Mutating a nanobody against CutA

The target was CutA, a divalent-cation tolerance protein from Pseudomonadota. The site was the face of a helix together with nearby strands and residues near the ends of the chain, and the binder was a 112-residue nanobody.

Target sequence: MAVIAVLTNLPDSETAFNLAREVVHLRLAACANVLAPATSFYRWEGREEQATEVPVLIKSTPECYVRLESAIRKLHPYSLPEIIAWPLEGSPAYLRWVEQECQPEGAAVPKP

Starting nanobody: EVQLVESGGGLVQAGGSLRLSCVASGITDGIYNAAWYRQPPGNERDWVATIINRYPFEADSVKGRFTVSRDNAKNTLYLQMNSLEPEDTATYYCWDTDREIWGQGTLVTVSS

In silico complex, binder last:
Amino acid sequence: MAVIAVLTNLPDSETAFNLAREVVHLRLAACANVLAPATSFYRWEGREEQATEVPVLIKSTPECYVRLESAIRKLHPYSLPEIIAWPLEGSPAYLRWVEQECQPEGAAVPKP
Amino acid sequence: EVQLVESGGGLVQAGGSLRLSCVASGITDGIYNAAWYRQPPGNERDWVATIINRYPFEADSVKGRFTVSRDNAKNTLYLQMNSLEPEDTATYYCWDTDREIWGQGTLVTVSS
């Protein structure tokens, strides 16, 4: 039994809600939490920048990861979206629920 | 041009072991996010294992028998397959998630 978290930051609530809704609808995630807005500080093209972003925390599985990343890239408005992932531990009942809700056969299988 | 080439497949008796390699040519920076899939004869492609950077994950059906790993000095993804069973007979494919490319596959046949 394996569950992963995936974090991405969207420029506004509308795009965050759309992404969260879609990845759950496609069953590439069991849950996507749209979190409170964050202030992001970063360097981009030689400039220090600051932006308000909306984090989306996604609970998914390693089996879904390939398709999940592809879906995030398509739905994310940035050319280089933040997509970071790590393994999760937690209550067995919750982790089992995540595995059961993630059904990659409902989305296209990666082509040969 | 970047290509993935799987190797290490062949005919093996049940209980035996094989080590599959997936070598990325035309790159210098390594394989970080990648997966193994397999396609049994006459069936759909099934997920076998995923590696997200240094975190390996194996499907329940192969857990404890198969181990995914990588060696970025060699730009190579590995699948160590132990205690092979006839049900493991399939063409095995690697997928590089960051580059979104498939290898051409390597056939594994496990005889009873």

All structures and binding effects here were model predictions, so experiments might show something different. Numbering runs sequentially along each chain, without an antibody scheme. Each candidate was compared with the reference, meaning the best design up to that point.

At the start, the nanobody's framework W47 and CDR2 residues T50, I52, Y55 and F57 covered a patch around target P62, Y65 and P87. In CDR3, W95 lay against target V66, while T97 and D98 sat by target E69.

Applied to the starting binder, T97R with D98T was predicted to be very detrimental to binding. The complex could not be placed reliably. Removing an acid and adding arginine beside target E69 looked sensible by charge, but arginine may have been too bulky for the place where T97 had rested.

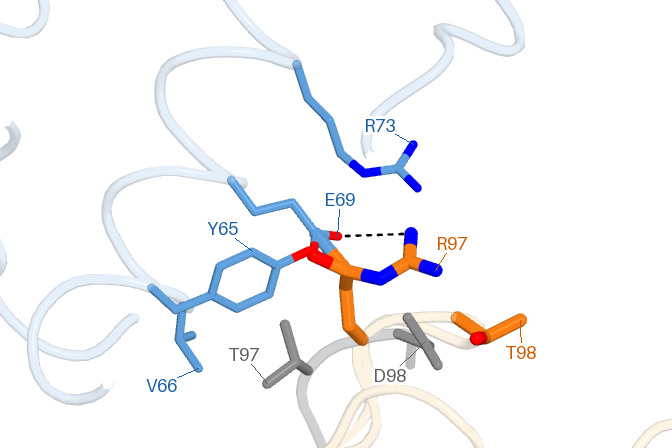
T97R and D98T near target Y65, V66, E69 and R73, with old side chains gray, new ones orange and target residues blue. The close-ups each come from a single predicted structure, whose polar contacts are dashed; the text goes by what most predictions agree on, which may be fewer bonds.

Y55M with T97P was expected to leave the binder holding the target far more tightly, and this candidate became the reference. M55 kept the tyrosine's contact with target P87. P97 reached target V66 and S70 as well as E69, suggesting that its compact ring suited the helix face, though neither mutation was tested alone. The binder also gained a hydrogen bond from N33 to target E69 and a salt bridge from E100 to target K74, while F57 lost touch with target A2 and P87.

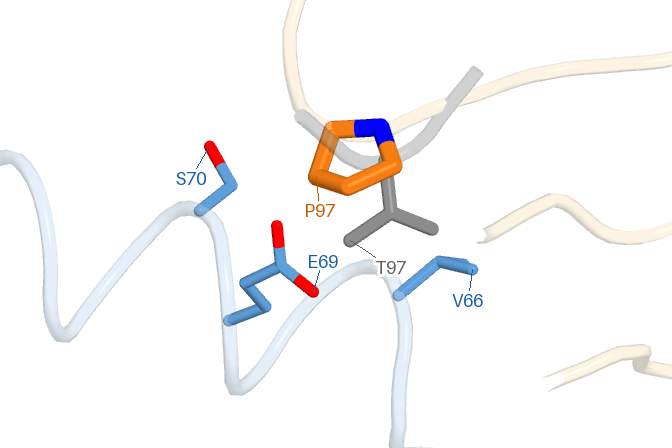
T97P near target V66, E69 and S70, with the old binder laid onto the new pose.

In simulations, the T50K and F57D variant bound far less favorably than the reference and had no dependable placement. Binder T50 had hydrogen-bonded to the backbone of target P62, and F57 had covered target I4 and P62. Charged groups were presumably hard to bury on this largely nonpolar patch.

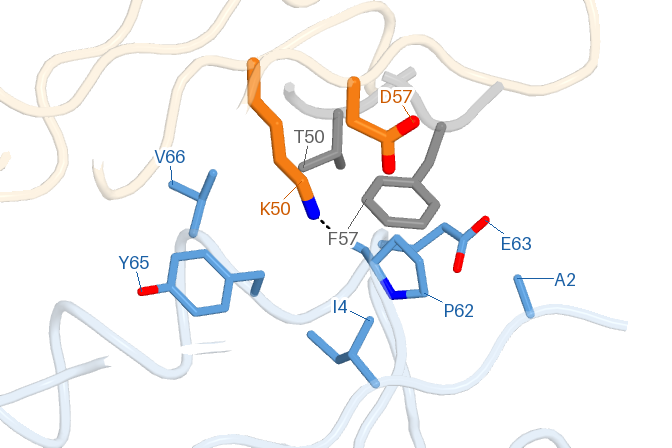
T50K and F57D near target A2, I4, P62, E63, Y65 and V66.

N33D with M55L was predicted to harm binding greatly. D33 kept the asparagine's hydrogen bond to target Y65 but lost the one to target E69, placing acid next to acid. The branched L55 only grazed target A85, W86 and P87, whereas methionine had rested against P87. Either mutation could have contributed.

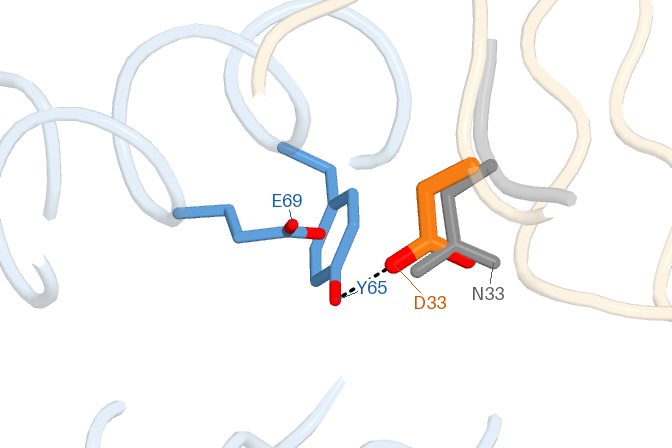
N33D beside target Y65 and E69.

T50L with P97E probably loosened binding a great deal, according to the model. L50 still touched target P62 but had no hydroxyl to bond with its backbone. E97 kept only target V66 from the proline's contacts, perhaps because an acid was unwelcome near target E69. Binder N33 also lost its hold on target Y65.

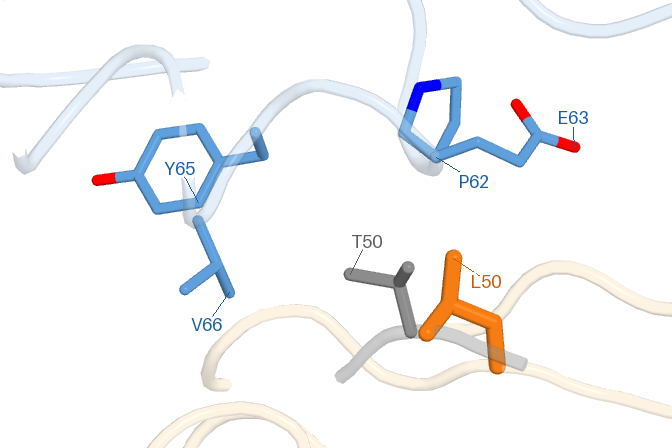
T50L near target P62, E63, Y65 and V66.

The W95T and P97K variant was predicted to bind less favorably than the reference. The large W95 ring had covered target V66 and R67, while threonine hardly reached V66. K97 contacted target E69 but brought a positive charge close to target R73, and binder D98 lost its salt bridge to that arginine. With both charges on this helix face, a lysine could apparently meet repulsion as well as attraction.

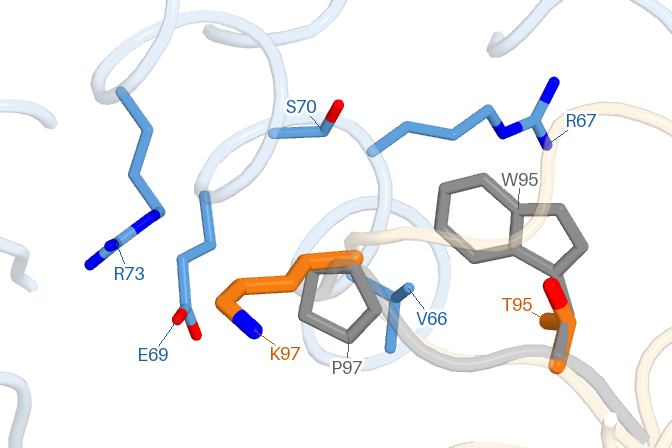
P97K and W95T near target V66, R67, E69, S70 and R73.

Introducing T50N and F57N was predicted to be very damaging, and no trustworthy complex emerged. Both replacements were neutral, so the site around target P62 seemed to need more than an absence of charge. A small amide was probably a poor substitute for the phenyl ring over target I4 and P62.

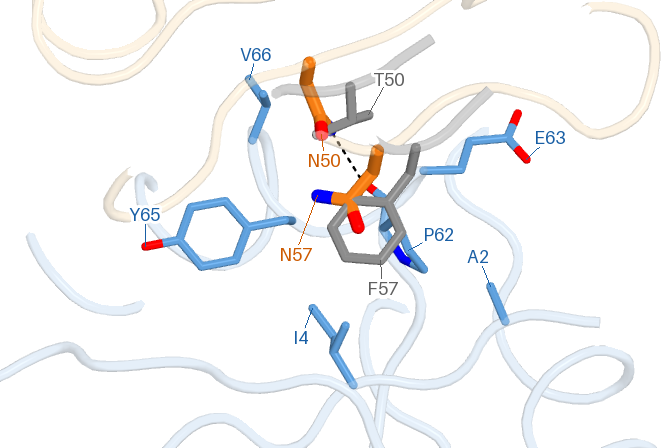
T50N and F57N near target A2, I4, P62, E63, Y65 and V66.

T50D with I52V was expected to leave the binder far weaker, with its position on the target uncertain. Aspartate would normally be unable to donate a hydrogen bond as the T50 hydroxyl could, and it would sit near target E63. Valine also shortened the side chain that had leaned on target Y65.

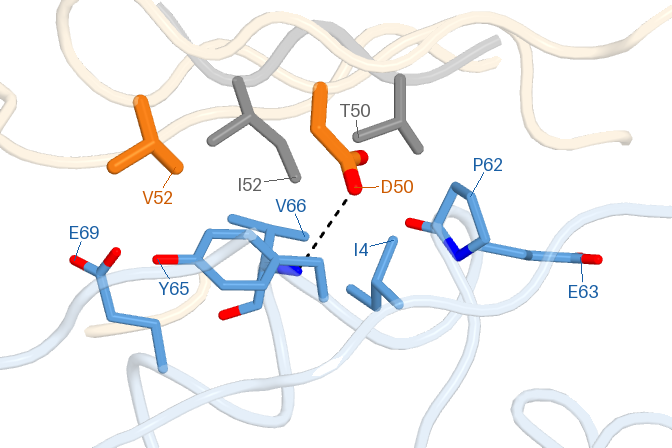
T50D and I52V near target I4, P62, E63, Y65, V66 and E69.

In simulations, the T50L and E100L variant bound far less favorably and did not settle into a reliable arrangement. Leucines could preserve neither the T50 hydrogen bond to target P62 nor the E100 links to target S70 and K74. The earlier T50L candidate had also fared badly, which cast suspicion on that mutation without isolating it.

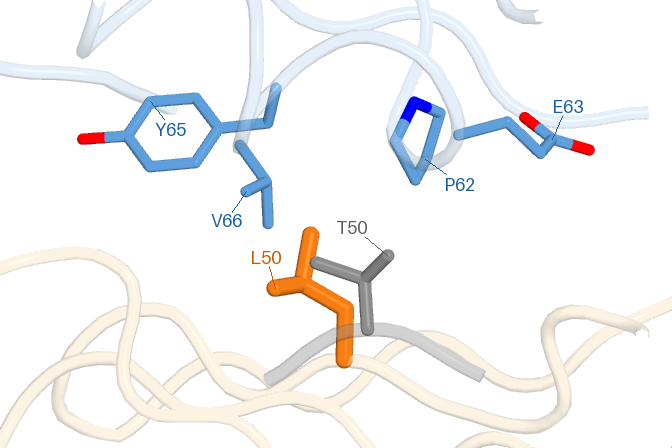
T50L near target P62, E63, Y65 and V66.

F57L with P97M was predicted to be strongly detrimental. L57 still touched target I4 and P62, but M97 retained only target V66, giving up E69 and S70. Binder N33 lost its hydrogen bonds to target Y65 and E69 too. Staying hydrophobic was not enough, and the proline's shape may have helped seat the neighboring residues.

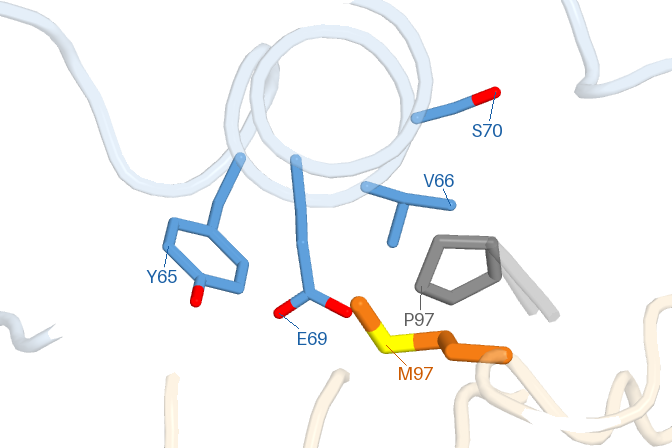
P97M near target Y65, V66, E69 and S70.

N33H with D98E probably weakened binding severely, judging by the prediction, which gave no convincing complex. Binder N33 had bonded to target Y65 and E69, and D98 had paired with target R73. Histidine can still hydrogen-bond and glutamate keeps the charge, but both are larger, so the geometry may have been the problem.

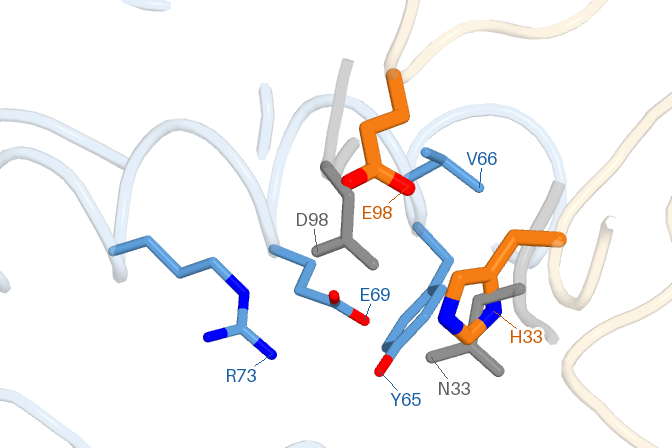
N33H and D98E near target Y65, V66, E69 and R73.

The P97K and E100D variant was computed to bind far less favorably than the reference, and its placement was unresolved. Lysine again replaced the ring that had fitted against target V66, E69 and S70, with target R73 nearby. The shorter acid at binder position 100 might also have fallen short of target K74.

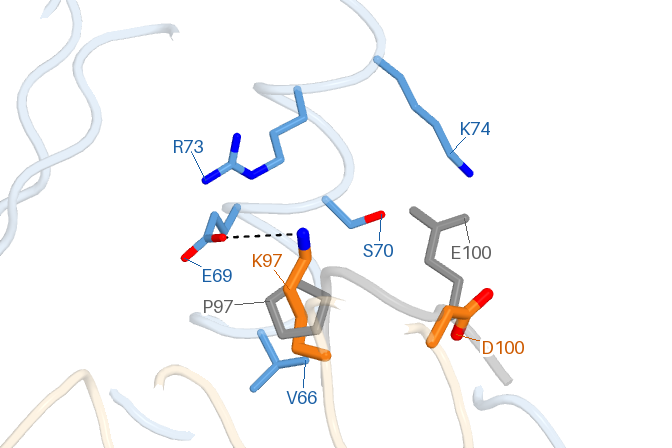
P97K and E100D near target V66, E69, S70, R73 and K74.

Applied to the reference, E100S with I101Y was predicted to benefit binding, and both mutations were carried forward. S100 gave up the hydrogen bond to target S70 and the salt bridge to target K74, so those links were evidently dispensable. Neither isoleucine nor tyrosine at 101 made a lasting target contact. Binder F57 regained target A2 and D98 no longer crowded target E69, which may have helped, but the mutated residues' own contacts did not explain the gain.

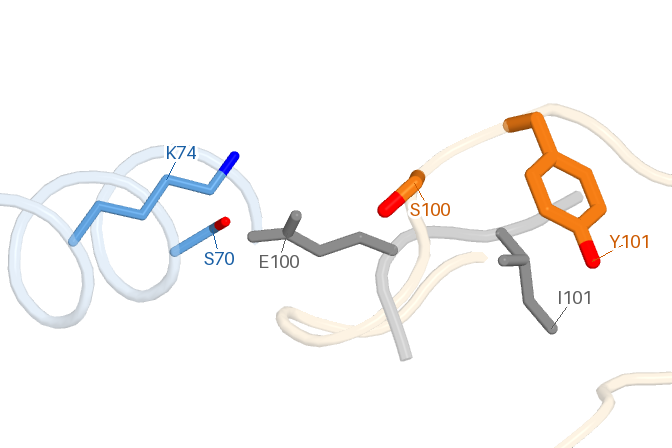
E100S and I101Y with target S70 and K74.

A34N with D98N was expected to leave the binder much less tightly bound than the new reference. Position 34 only brushed target V66 before and after. The neutral N98 lost the salt bridge to target R73 and lay against V66 instead. The binder shifted, with N33 and P97 both losing target E69, suggesting that the salt bridge had helped hold it in register.

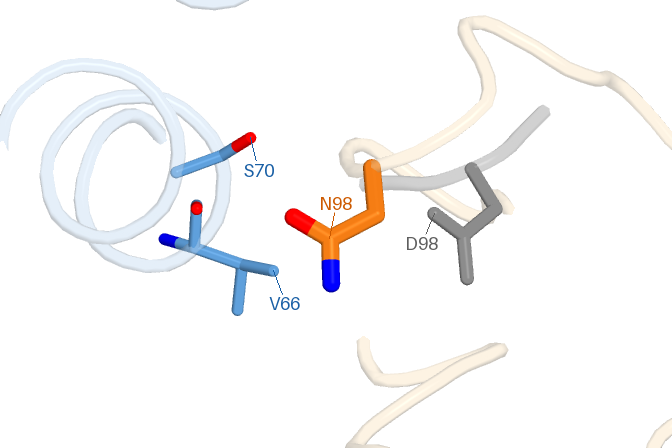
D98N near target V66 and S70, with the old binder laid onto the new pose.

In simulations, the I52R and D96W variant bound far less favorably and could not be positioned with confidence. Arginine put a long, charged side chain where isoleucine had made a nonpolar contact with target Y65. Tryptophan added bulk where D96 had scarcely met target V66, possibly disturbing CDR3.

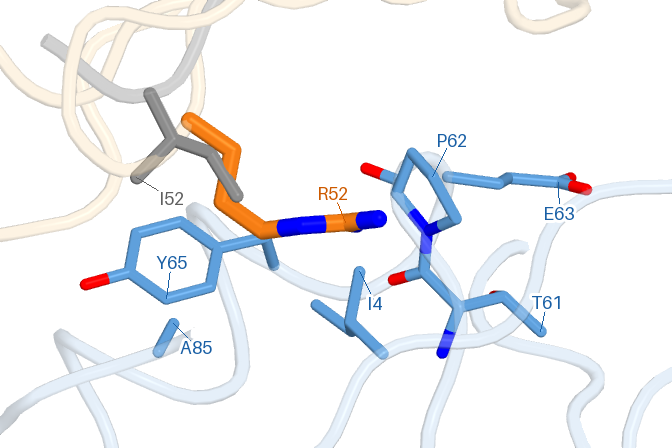
I52R near target I4, T61, P62, E63, Y65 and A85, with the variant laid onto the earlier design's pose.

I52L with F57S was predicted to impair binding greatly. L52 kept target Y65 and added target I4, but S57 touched only target P62, where phenylalanine had also covered A2 and I4. The loss of that broad nonpolar surface seemed the likelier cause.

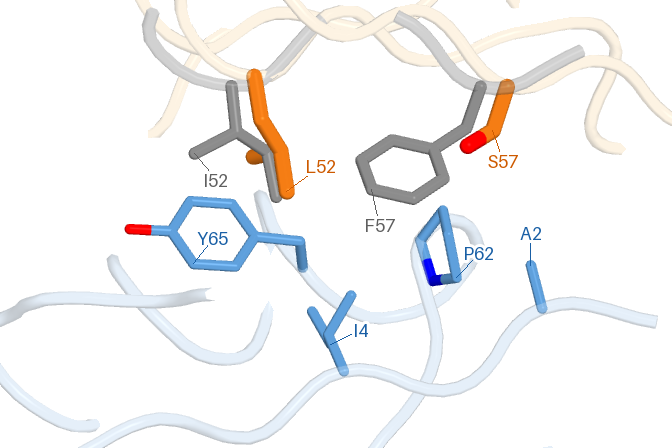
F57S and I52L near target A2, I4, P62 and Y65.

T50S with F57W likely made binding much weaker, according to the model. S50 kept the hydrogen bond to the backbone of target P62 but, without threonine's methyl group, no longer nestled against that residue. W57 reached target P87 and lost target I4. Even these conservative mutations appeared to spoil a close fit when combined.

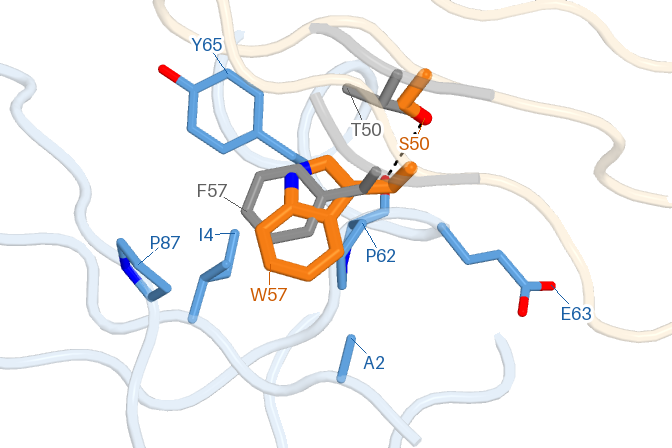
F57W and T50S near target A2, I4, P62, E63, Y65 and P87.

The W95R and D96R variant was computed to bind less favorably than the reference. R95 still lay against target V66, and position 96 remained at the fringe. Binder D98, however, lost its salt bridge to target R73, perhaps because the new arginines competed for the acid or repelled the target's arginine.

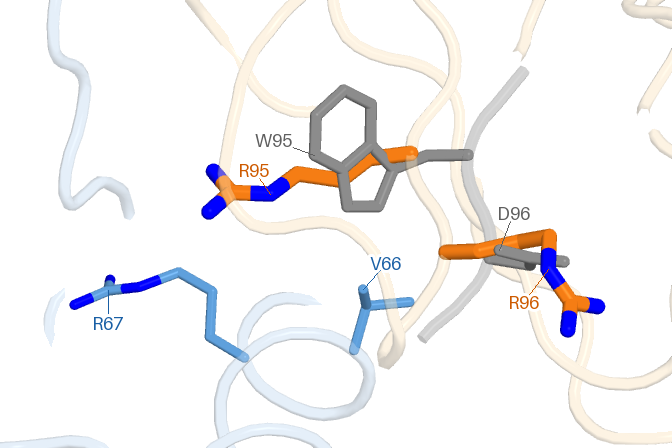
W95R and D96R near target V66 and R67.

Y32E with P56L was predicted to improve binding, and this candidate became the reference. Neither position touched the target consistently before or after, so contacts did not explain the result. An indirect effect on the shape of CDR1 or CDR2 was possible.

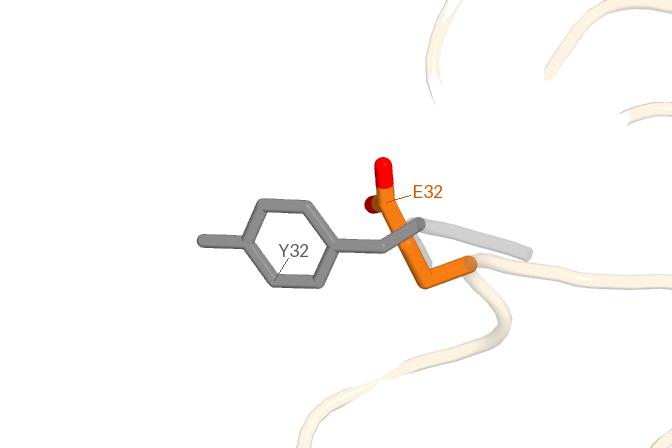
Y32E, with no target residue close enough to be drawn.

That last candidate was the best overall, carrying Y32E, Y55M, P56L, T97P, E100S and I101Y. It was predicted to bind far better than the start, with a confidently modelled interface.

Final nanobody: EVQLVESGGGLVQAGGSLRLSCVASGITDGIENAAWYRQPPGNERDWVATIINRMLFEADSVKGRFTVSRDNAKNTLYLQMNSLEPEDTATYYCWDPDRSYWGQGTLVTVSS

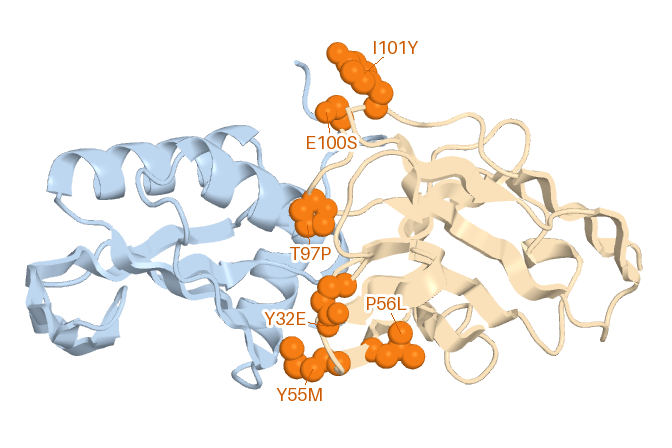
The whole final complex, with the target pale blue, the binder pale orange and side chains that differ from the start as orange spheres.

The predictions favored a close, mostly nonpolar fit around target P62. Binder T50 supplied both a hydroxyl and a methyl group there, F57 spread its ring over target A2, I4, P62 and P87, I52 met target Y65, and the flexible M55 met P87. In the final model, binder W47 covered target M1, P62 and E63, Y37 hydrogen-bonded to target E63 and R67, and W95 and W102 rested on target V109.

Along the helix, the predictions favored compact side chains: a neutral amide at binder 33 for target Y65 and E69, a short acid at 98 for target R73, and proline at 97, which lay against target V66, E69 and S70 and hydrogen-bonded through its backbone to S70 and R73. Because mutations came in pairs, these preferences were inferences. The predictions argued against charge at binder 50, 52 or 57, resizing T50 or F57, long side chains at 97, and anything that broke the salt bridge between binder D98 and target R73.